Q: What surface of the target does the binder cover?

A: A mostly helical patch on a response regulatory domain-containing protein from an unclassified Candidatus Omnitrophota bacterium. Two helical stretches present nonpolar side chains and an asparagine, with acidic residues alongside. The binder is a nanobody. All structures and binding effects here are computed, not measured, and rest on how favorable each modelled interface looks.

Q: Here are the starting sequences, each numbered sequentially rather than by an antibody scheme.

Target, possibly one domain of the full protein: MRKILIIDDEVGVIRYYKKLLESEGYSVLTAKNAAEGNMAMLTARDIDLIMLDINMPQVDGVYMWDVIQEYNDKLKVLIFSVRNIEEQKRYLPLATDYFDKSQSVEILLNKVSSLLGSKKPETMRASS

Starting nanobody: EVQLVESGGGLVQPGGSLRLSCAASGRTSSIKTMGWFRQAPGKGRELVASILLRSGRPYYPDSVEGRFTISRDNAKRMVYLQMNSLRAEDTAVYYCAASEWLILFVSVDYWGQGTQVTVSS

Modelled complex:
Amino acid sequence: MRKILIIDDEVGVIRYYKKLLESEGYSVLTAKNAAEGNMAMLTARDIDLIMLDINMPQVDGVYMWDVIQEYNDKLKVLIFSVRNIEEQKRYLPLATDYFDKSQSVEILLNKVSSLLGSKKPETMRASS
Amino acid sequence: EVQLVESGGGLVQPGGSLRLSCAASGRTSSIKTMGWFRQAPGKGRELVASILLRSGRPYYPDSVEGRFTISRDNAKRMVYLQMNSLRAEDTAVYYCAASEWLILFVSVDYWGQGTQVTVSS
Repeated sequence: MRKILIIDDEVGVIRYYKKLLESEGYSVLTAKNAAEGNMAMLTARDIDLIMLDINMPQVDGVYMWDVIQEYNDKLKVLIFSVRNIEEQKRYLPLATDYFDKSQSVEILLNKVSSLLGSKKPETMRASS
Repeated sequence: EVQLVESGGGLVQPGGSLRLSCAASGRTSSIKTMGWFRQAPGKGRELVASILLRSGRPYYPDSVEGRFTISRDNAKRMVYLQMNSLRAEDTAVYYCAASEWLILFVSVDYWGQGTQVTVSS
């Protein structure tokens, strides 16, 4: 089962996208702030994709990008934000892909499926 | 455990520069970030700069934008803070900090004893 970490300070947004992605067969971890994101990255070990919101009030999105690269510079990162795609690319030009939250959820699901390829069979993995 | 020893503080005139050093010793292999906090009289400690030790990527809060530079030398287990264009409001005790977490301002595991920086004419 592919594992996605969502980092976003809006609890309603987290809950909505978590349910959406779980209905598509993904395992979803959530972090509402930098501390939870840091803990998830240090404990989960098998994250396949990070969805990173760059509009969090307590931490610069560029800084979170640098933290993610320190953790694993091979990890795929989808920026997802209320800002348009061109603005997102200007802030974080090296991210794997971008999603504007005003777009349809079908666009998001297509991007996630494309980034992760075919779904892997669900496997038993230790979690803590 | 990990010990942090600061040096390089002192008295300097406004517009001047100082370079702070922090030597880390002990069981440093688990440390992922280091940086500097400062504390002015009657105020809480605030982050001044942090650095991710593997990549060397720095982080600066807006209050010090463009005047301070953090760097590291992993072989010597040293972190440095170059402070330029110093102002009276930079007067504080400066503390070296280290963490096993990736984000220093979320969690600090080790503190140095501090070094005084005074900016006065």

How do they meet?

A: The binder's CDR3, from W101 to V106, lies over target residues including A35, N38, L42, Y63 and V67. Its CDR2 meets the target's Y63, D66 and E70, and K32 in CDR1 rests on the target's L42. This design is the first baseline, the best so far against which each mutant is compared.

Q: What happens with L52Y in CDR2 and L102Y in CDR3 together?

A: The pair is predicted to destabilize the complex greatly. In the baseline, binder L52 lies against target D66 and E70. Binder L102 sits among target L42, V67, E70 and Y71, with its backbone hydrogen-bonded to N38. The mutant has no reliable pose, so its contacts are unknown. Either larger ring might crowd the interface, and this mutant cannot say which. Neither is kept.

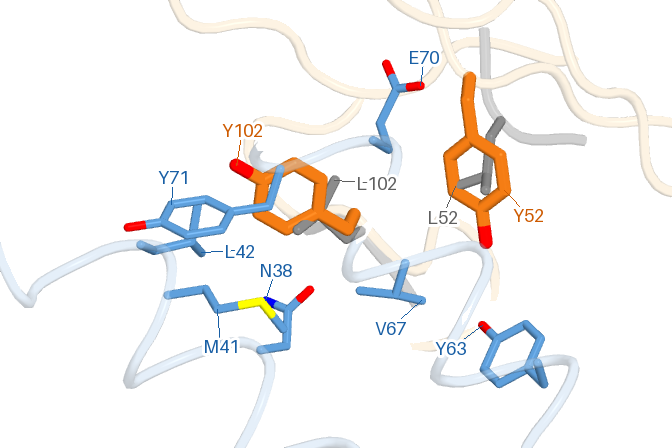
L52Y and L102Y near target N38, L42, V67, E70 and Y71, with old side chains gray, new ones orange and target residues blue. Here and below, any dashes link polar atoms that lie close in one sampled model; the description keeps to bonds found in a majority of the models.

Q: And Y59L, in CDR2?

A: Predicted affinity falls sharply. Binder Y59 rests against target Y63, and with leucine the model finds no dependable placement for the nanobody. A broad ring probably suits the target's tyrosine better than a shorter, branched chain does. The baseline stands.

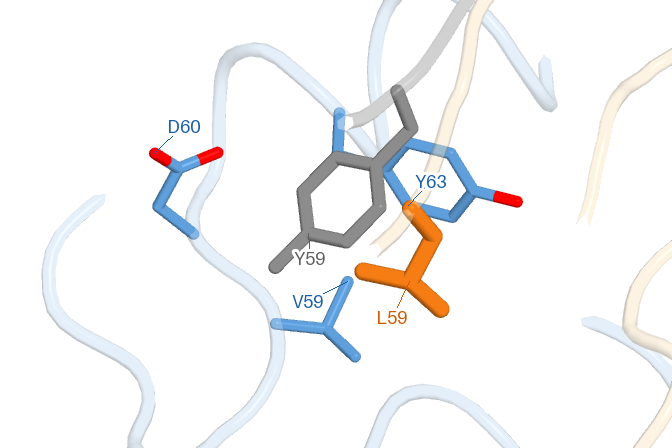
Y59L beside target V59, D60 and Y63.

Q: What about L102Y paired with L53W in CDR2?

A: This is a better predicted binder, and both substitutions enter the baseline. Binder position 53 only grazes target E70, whether leucine or tryptophan. Y102 keeps the leucine's contacts and backbone hydrogen bond, and also packs against target N38. The ring may fill this partly polar site more fully, though the gain cannot be assigned to either substitution alone. Since tyrosine can fit at 102, L52Y becomes the likelier cause of the earlier pair's poor prediction.

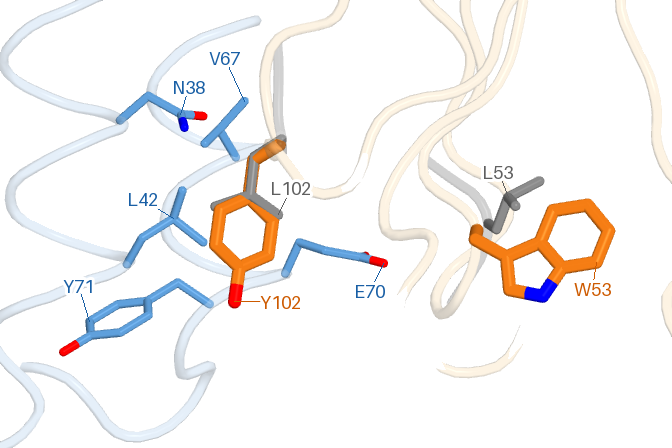
L53W and L102Y with target N38, L42, V67, E70 and Y71.

Q: How does I103K, in CDR3, fare?

A: The predicted effect is strongly negative. Binder I103 nestles among target A34, N38, Y63, M64 and V67, and its backbone bonds to N38. The lysine mutant yields no trustworthy pose. Placing a charge in such nonpolar surroundings is probably costly, so isoleucine stays.

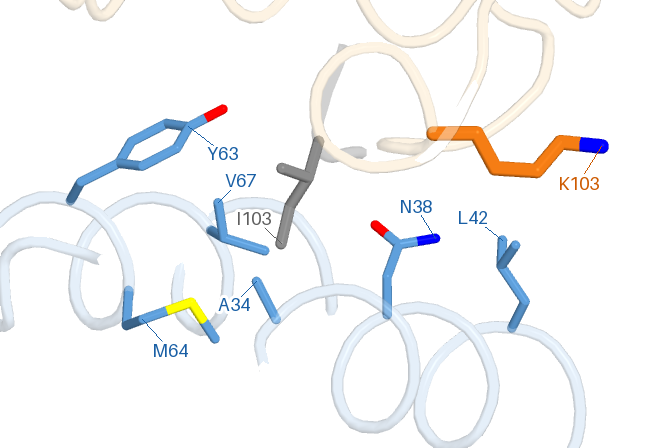
I103K, laid onto the earlier design's pose, among target A34, N38, L42, Y63, M64 and V67.

Q: And F105Y, further along that loop?

A: It is predicted to stabilize the complex and is carried forward. Binder residue 105 leans on target Y63 both before and after, while binder I103 loses touch with target M64. Those contacts do not explain the gain. Tyrosine preserves the ring and adds a hydroxyl that might suit a partly exposed position, but no new hydrogen bond appears.

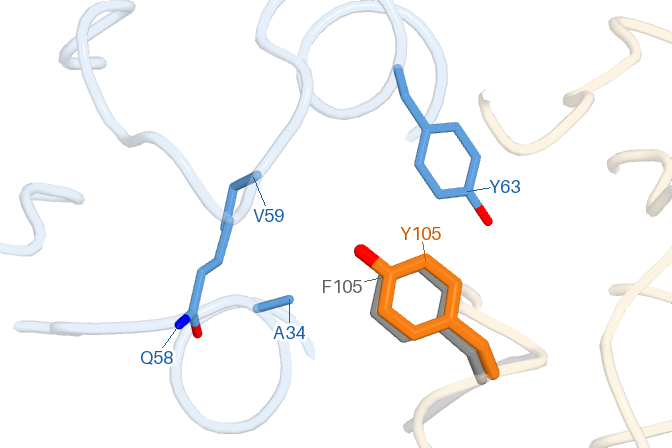
F105Y near target A34, Q58, V59 and Y63.

Q: What does I103Y do?

A: It makes a much poorer predicted binder and is dropped. The tyrosine touches target A34, N38, Y63 and V67, as isoleucine does, and reaches M64 too. However, its backbone hydrogen bond to N38 is gone. The bulky ring plausibly shifts the loop, trading a well-placed polar bond for extra packing.

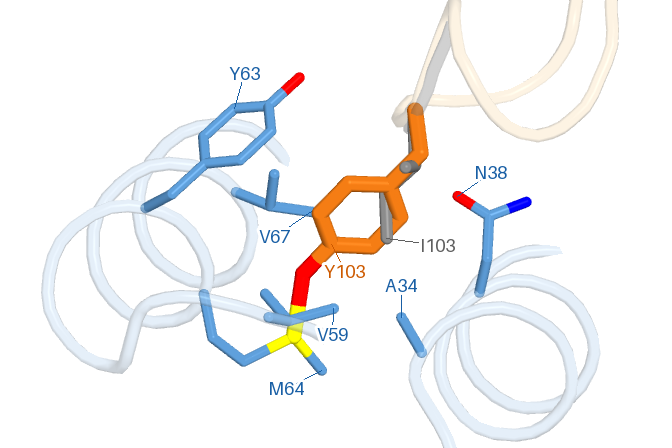
I103Y among target A34, N38, V59, Y63, M64 and V67.

Q: Suppose Y59F and Y105L come together?

A: Predicted affinity falls steeply, and both tyrosines stay. Binder F59 still meets target Y63, but L105 makes no lasting contact with the target, where Y105 lay against that same Y63. The missing ring at 105 is the visible loss, although removing the hydroxyl at 59 may also matter.

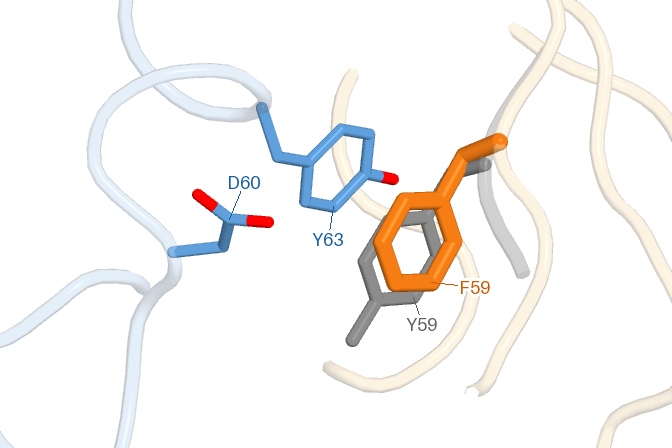
Y59F beside target D60 and Y63.

Q: What about R54A, in CDR2?

A: The predicted effect is negative. Binder R54 packs against target E70 and hydrogen-bonds to the backbone of Q69 and E70. Alanine retains only the bond from its own backbone to E70. Arginine's reach and hydrogen-bond donors seem well suited to the carbonyls at this helix end, and it remains in the baseline.

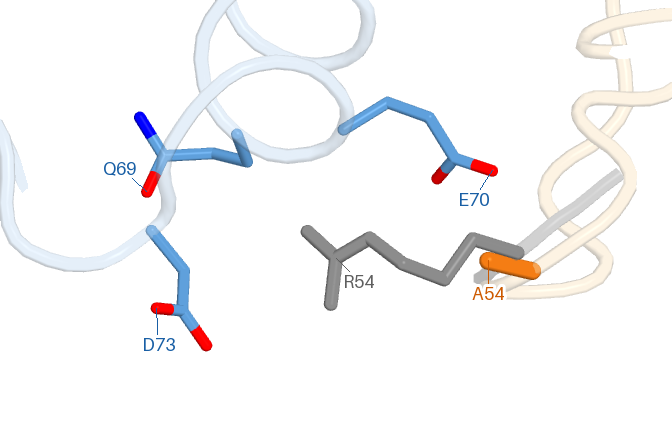
R54A near target Q69, E70 and D73.

Q: And Y59L combined with Y105S?

A: Together they are predicted to destabilize the complex severely, so neither is adopted. Binder L59 does touch target Y63 here, but S105 has no persistent partner. Binder Y102 gains a backbone hydrogen bond with target Y63, while binder I103 loses target V67, suggesting that CDR3 settles differently. Y59L already has a poor prediction on its own, so the serine's share is unclear.

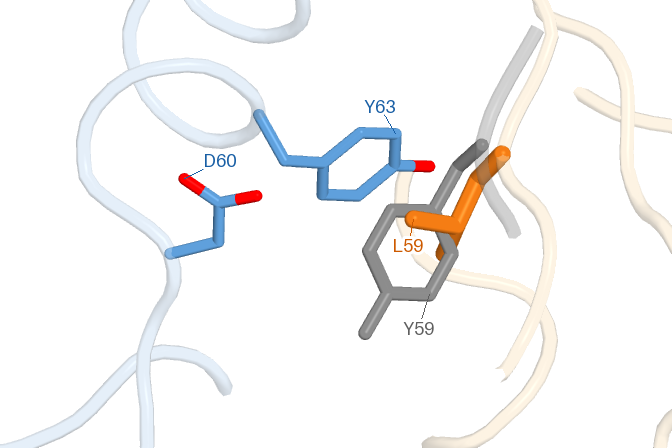
Y59L with target D60 and Y63.

Q: What follows from L104V, in CDR3?

A: Predicted affinity falls, and leucine is retained. Either side chain merely brushes target Y63, and the mutant even gains a backbone hydrogen bond between binder Y102 and target Y63. The contacts do not account for the result. Valine, which branches close to the backbone, might alter the loop's preferred shape.

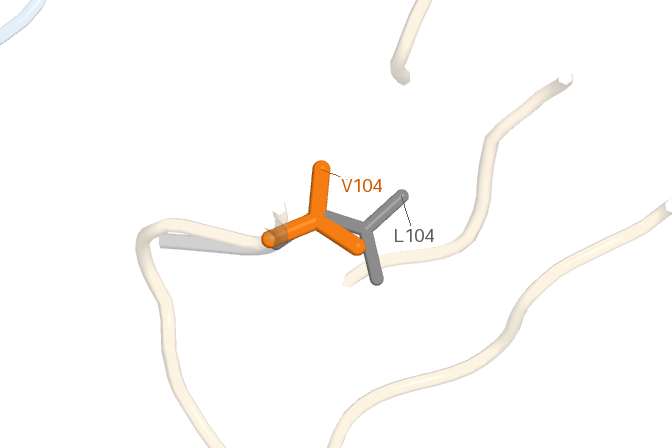
L104V, with no target residue close enough to be drawn.

Q: How about I103L?

A: It is a poorer predicted binder and is set aside. Leucine keeps the packing on target A34, N38, Y63 and V67, keeps the backbone bond to N38, and adds M64. No lost contact explains this. Taken with the lysine and tyrosine mutants, it suggests that the site favors isoleucine's particular shape as well as its nonpolar character.

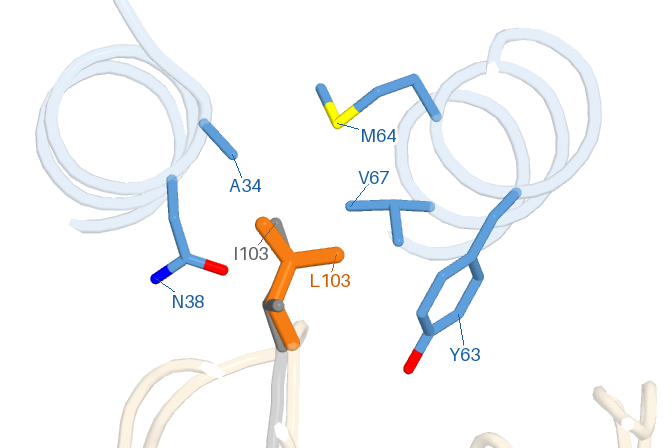
I103L among target A34, N38, Y63, M64 and V67.

Q: What do S50M and Y59E do together in CDR2?

A: Their predicted effect is heavily negative, leaving the baseline unchanged. Binder S50 scarcely reaches target Y63, while Y59 packs against it. No credible pose emerges for the mutant. Glutamate removes the ring and brings negative charge near target D60 and D66, and methionine adds bulk. Either could be responsible.

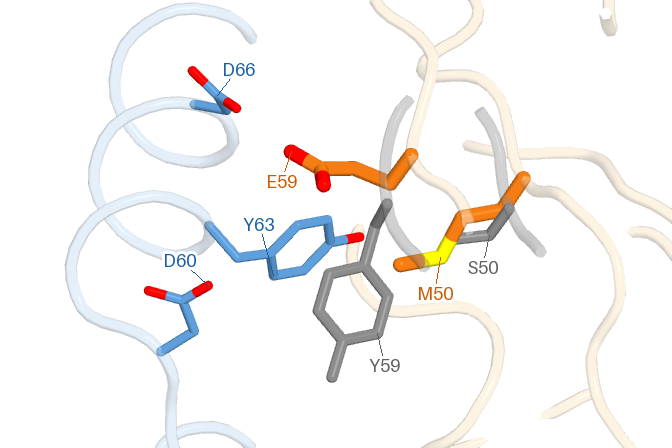
S50M and Y59E near target D60, Y63 and D66.

Q: And Y59Q by itself?

A: Predicted affinity falls a long way, so Y59 stays. The binder's glutamine still touches target Y63 and adds a hydrogen bond to target D66. That bond apparently cannot replace what tyrosine offers. As with leucine, the likely shortfall is the broad aromatic face.

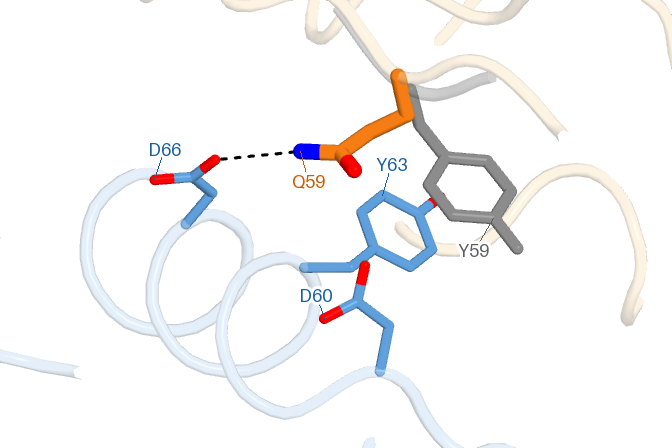
Y59Q beside target D60, Y63 and D66.

Q: What about L52R with S55G, both in CDR2?

A: The combination is predicted to destabilize the complex markedly and is not kept. In the baseline, binder L52 packs against target D66, V67 and E70, and binder S55 bonds to E70 through both side chain and backbone. The mutant's pose is too uncertain to read. Arginine may be too large despite the nearby acids, while glycine removes a hydroxyl and may loosen the loop. Their effects cannot be separated.

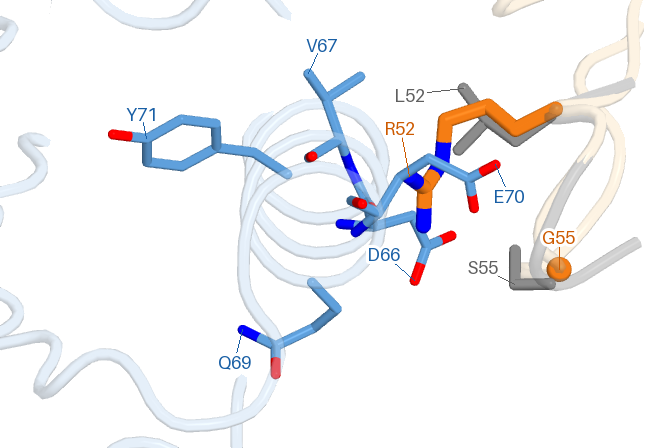
L52R and S55G, laid onto the earlier design's pose, near target D66, V67, Q69, E70 and Y71.

Q: What happens with W101T, in CDR3?

A: Predicted affinity rises, and this mutant becomes the baseline. Binder W101 spreads over target A35, N38, M39 and L42. Threonine gives up much of that packing but keeps L42 and hydrogen-bonds to N38. Nearby, binder Y102 picks up target M41 and stops packing on N38, while binder I103 trades target Y63 for M64. A small polar side chain may suit the asparagine better and leave the loop room to settle.

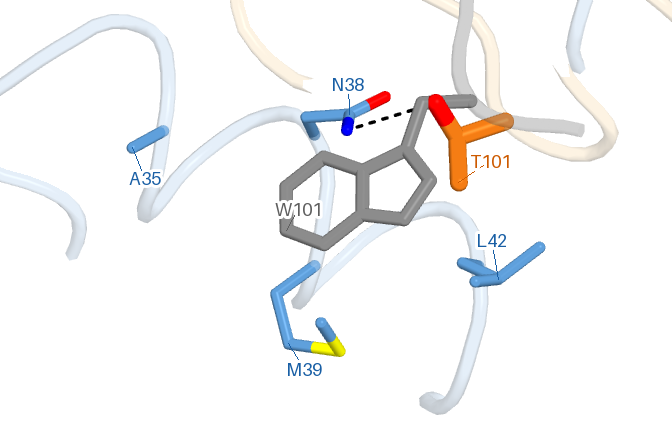
W101T with target A35, N38, M39 and L42.

Q: Which design is best overall?

A: The one carrying L53W, W101T, L102Y and F105Y. It is a far better predicted binder than the start, and its interface is modelled with confidence.

Final nanobody: EVQLVESGGGLVQPGGSLRLSCAASGRTSSIKTMGWFRQAPGKGRELVASILWRSGRPYYPDSVEGRFTISRDNAKRMVYLQMNSLRAEDTAVYYCAASETYILYVSVDYWGQGTQVTVSS

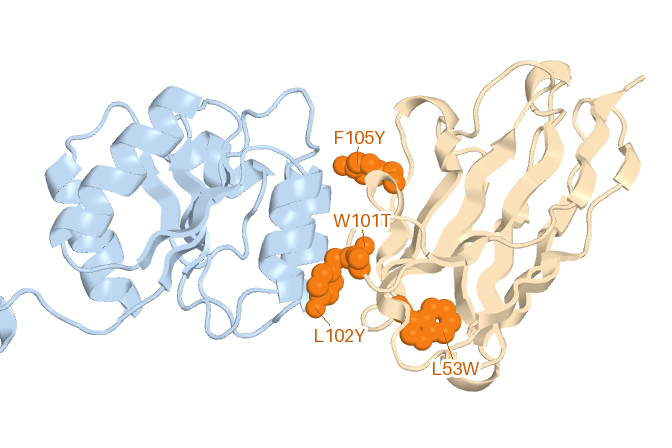
The whole final complex, with the target pale blue, the binder pale orange and side chains that differ from the start as orange spheres.

Q: So what does this target want from a binder?

A: The predictions favor a CDR3 anchored on target N38, through threonine at 101 and the backbones of 102 and 103. They favor isoleucine at 103 against target A34, M64 and V67, and tyrosines at binder 59 and 105 against target Y63. Tyrosine at 102 fits among target M41, L42, V67, E70 and Y71, though its benefit is only seen together with W53.

Along the acidic edge, the favored design uses hydrogen-bond donors and positive charge. Binder R54 and S55 engage target E70, and R54 and R57 form salt bridges with target D73 and D66, respectively. It also keeps leucine at 52 and 104.

The predictions argue against lysine, tyrosine or even leucine at binder 103, losing the ring at 59, alanine at 54 and valine at 104. Larger residues at 52 and nonaromatic ones at 105 also look unfavorable, though they appear only in paired substitutions. An added contact is not enough to raise predicted affinity, and shape and chemistry seem to matter more.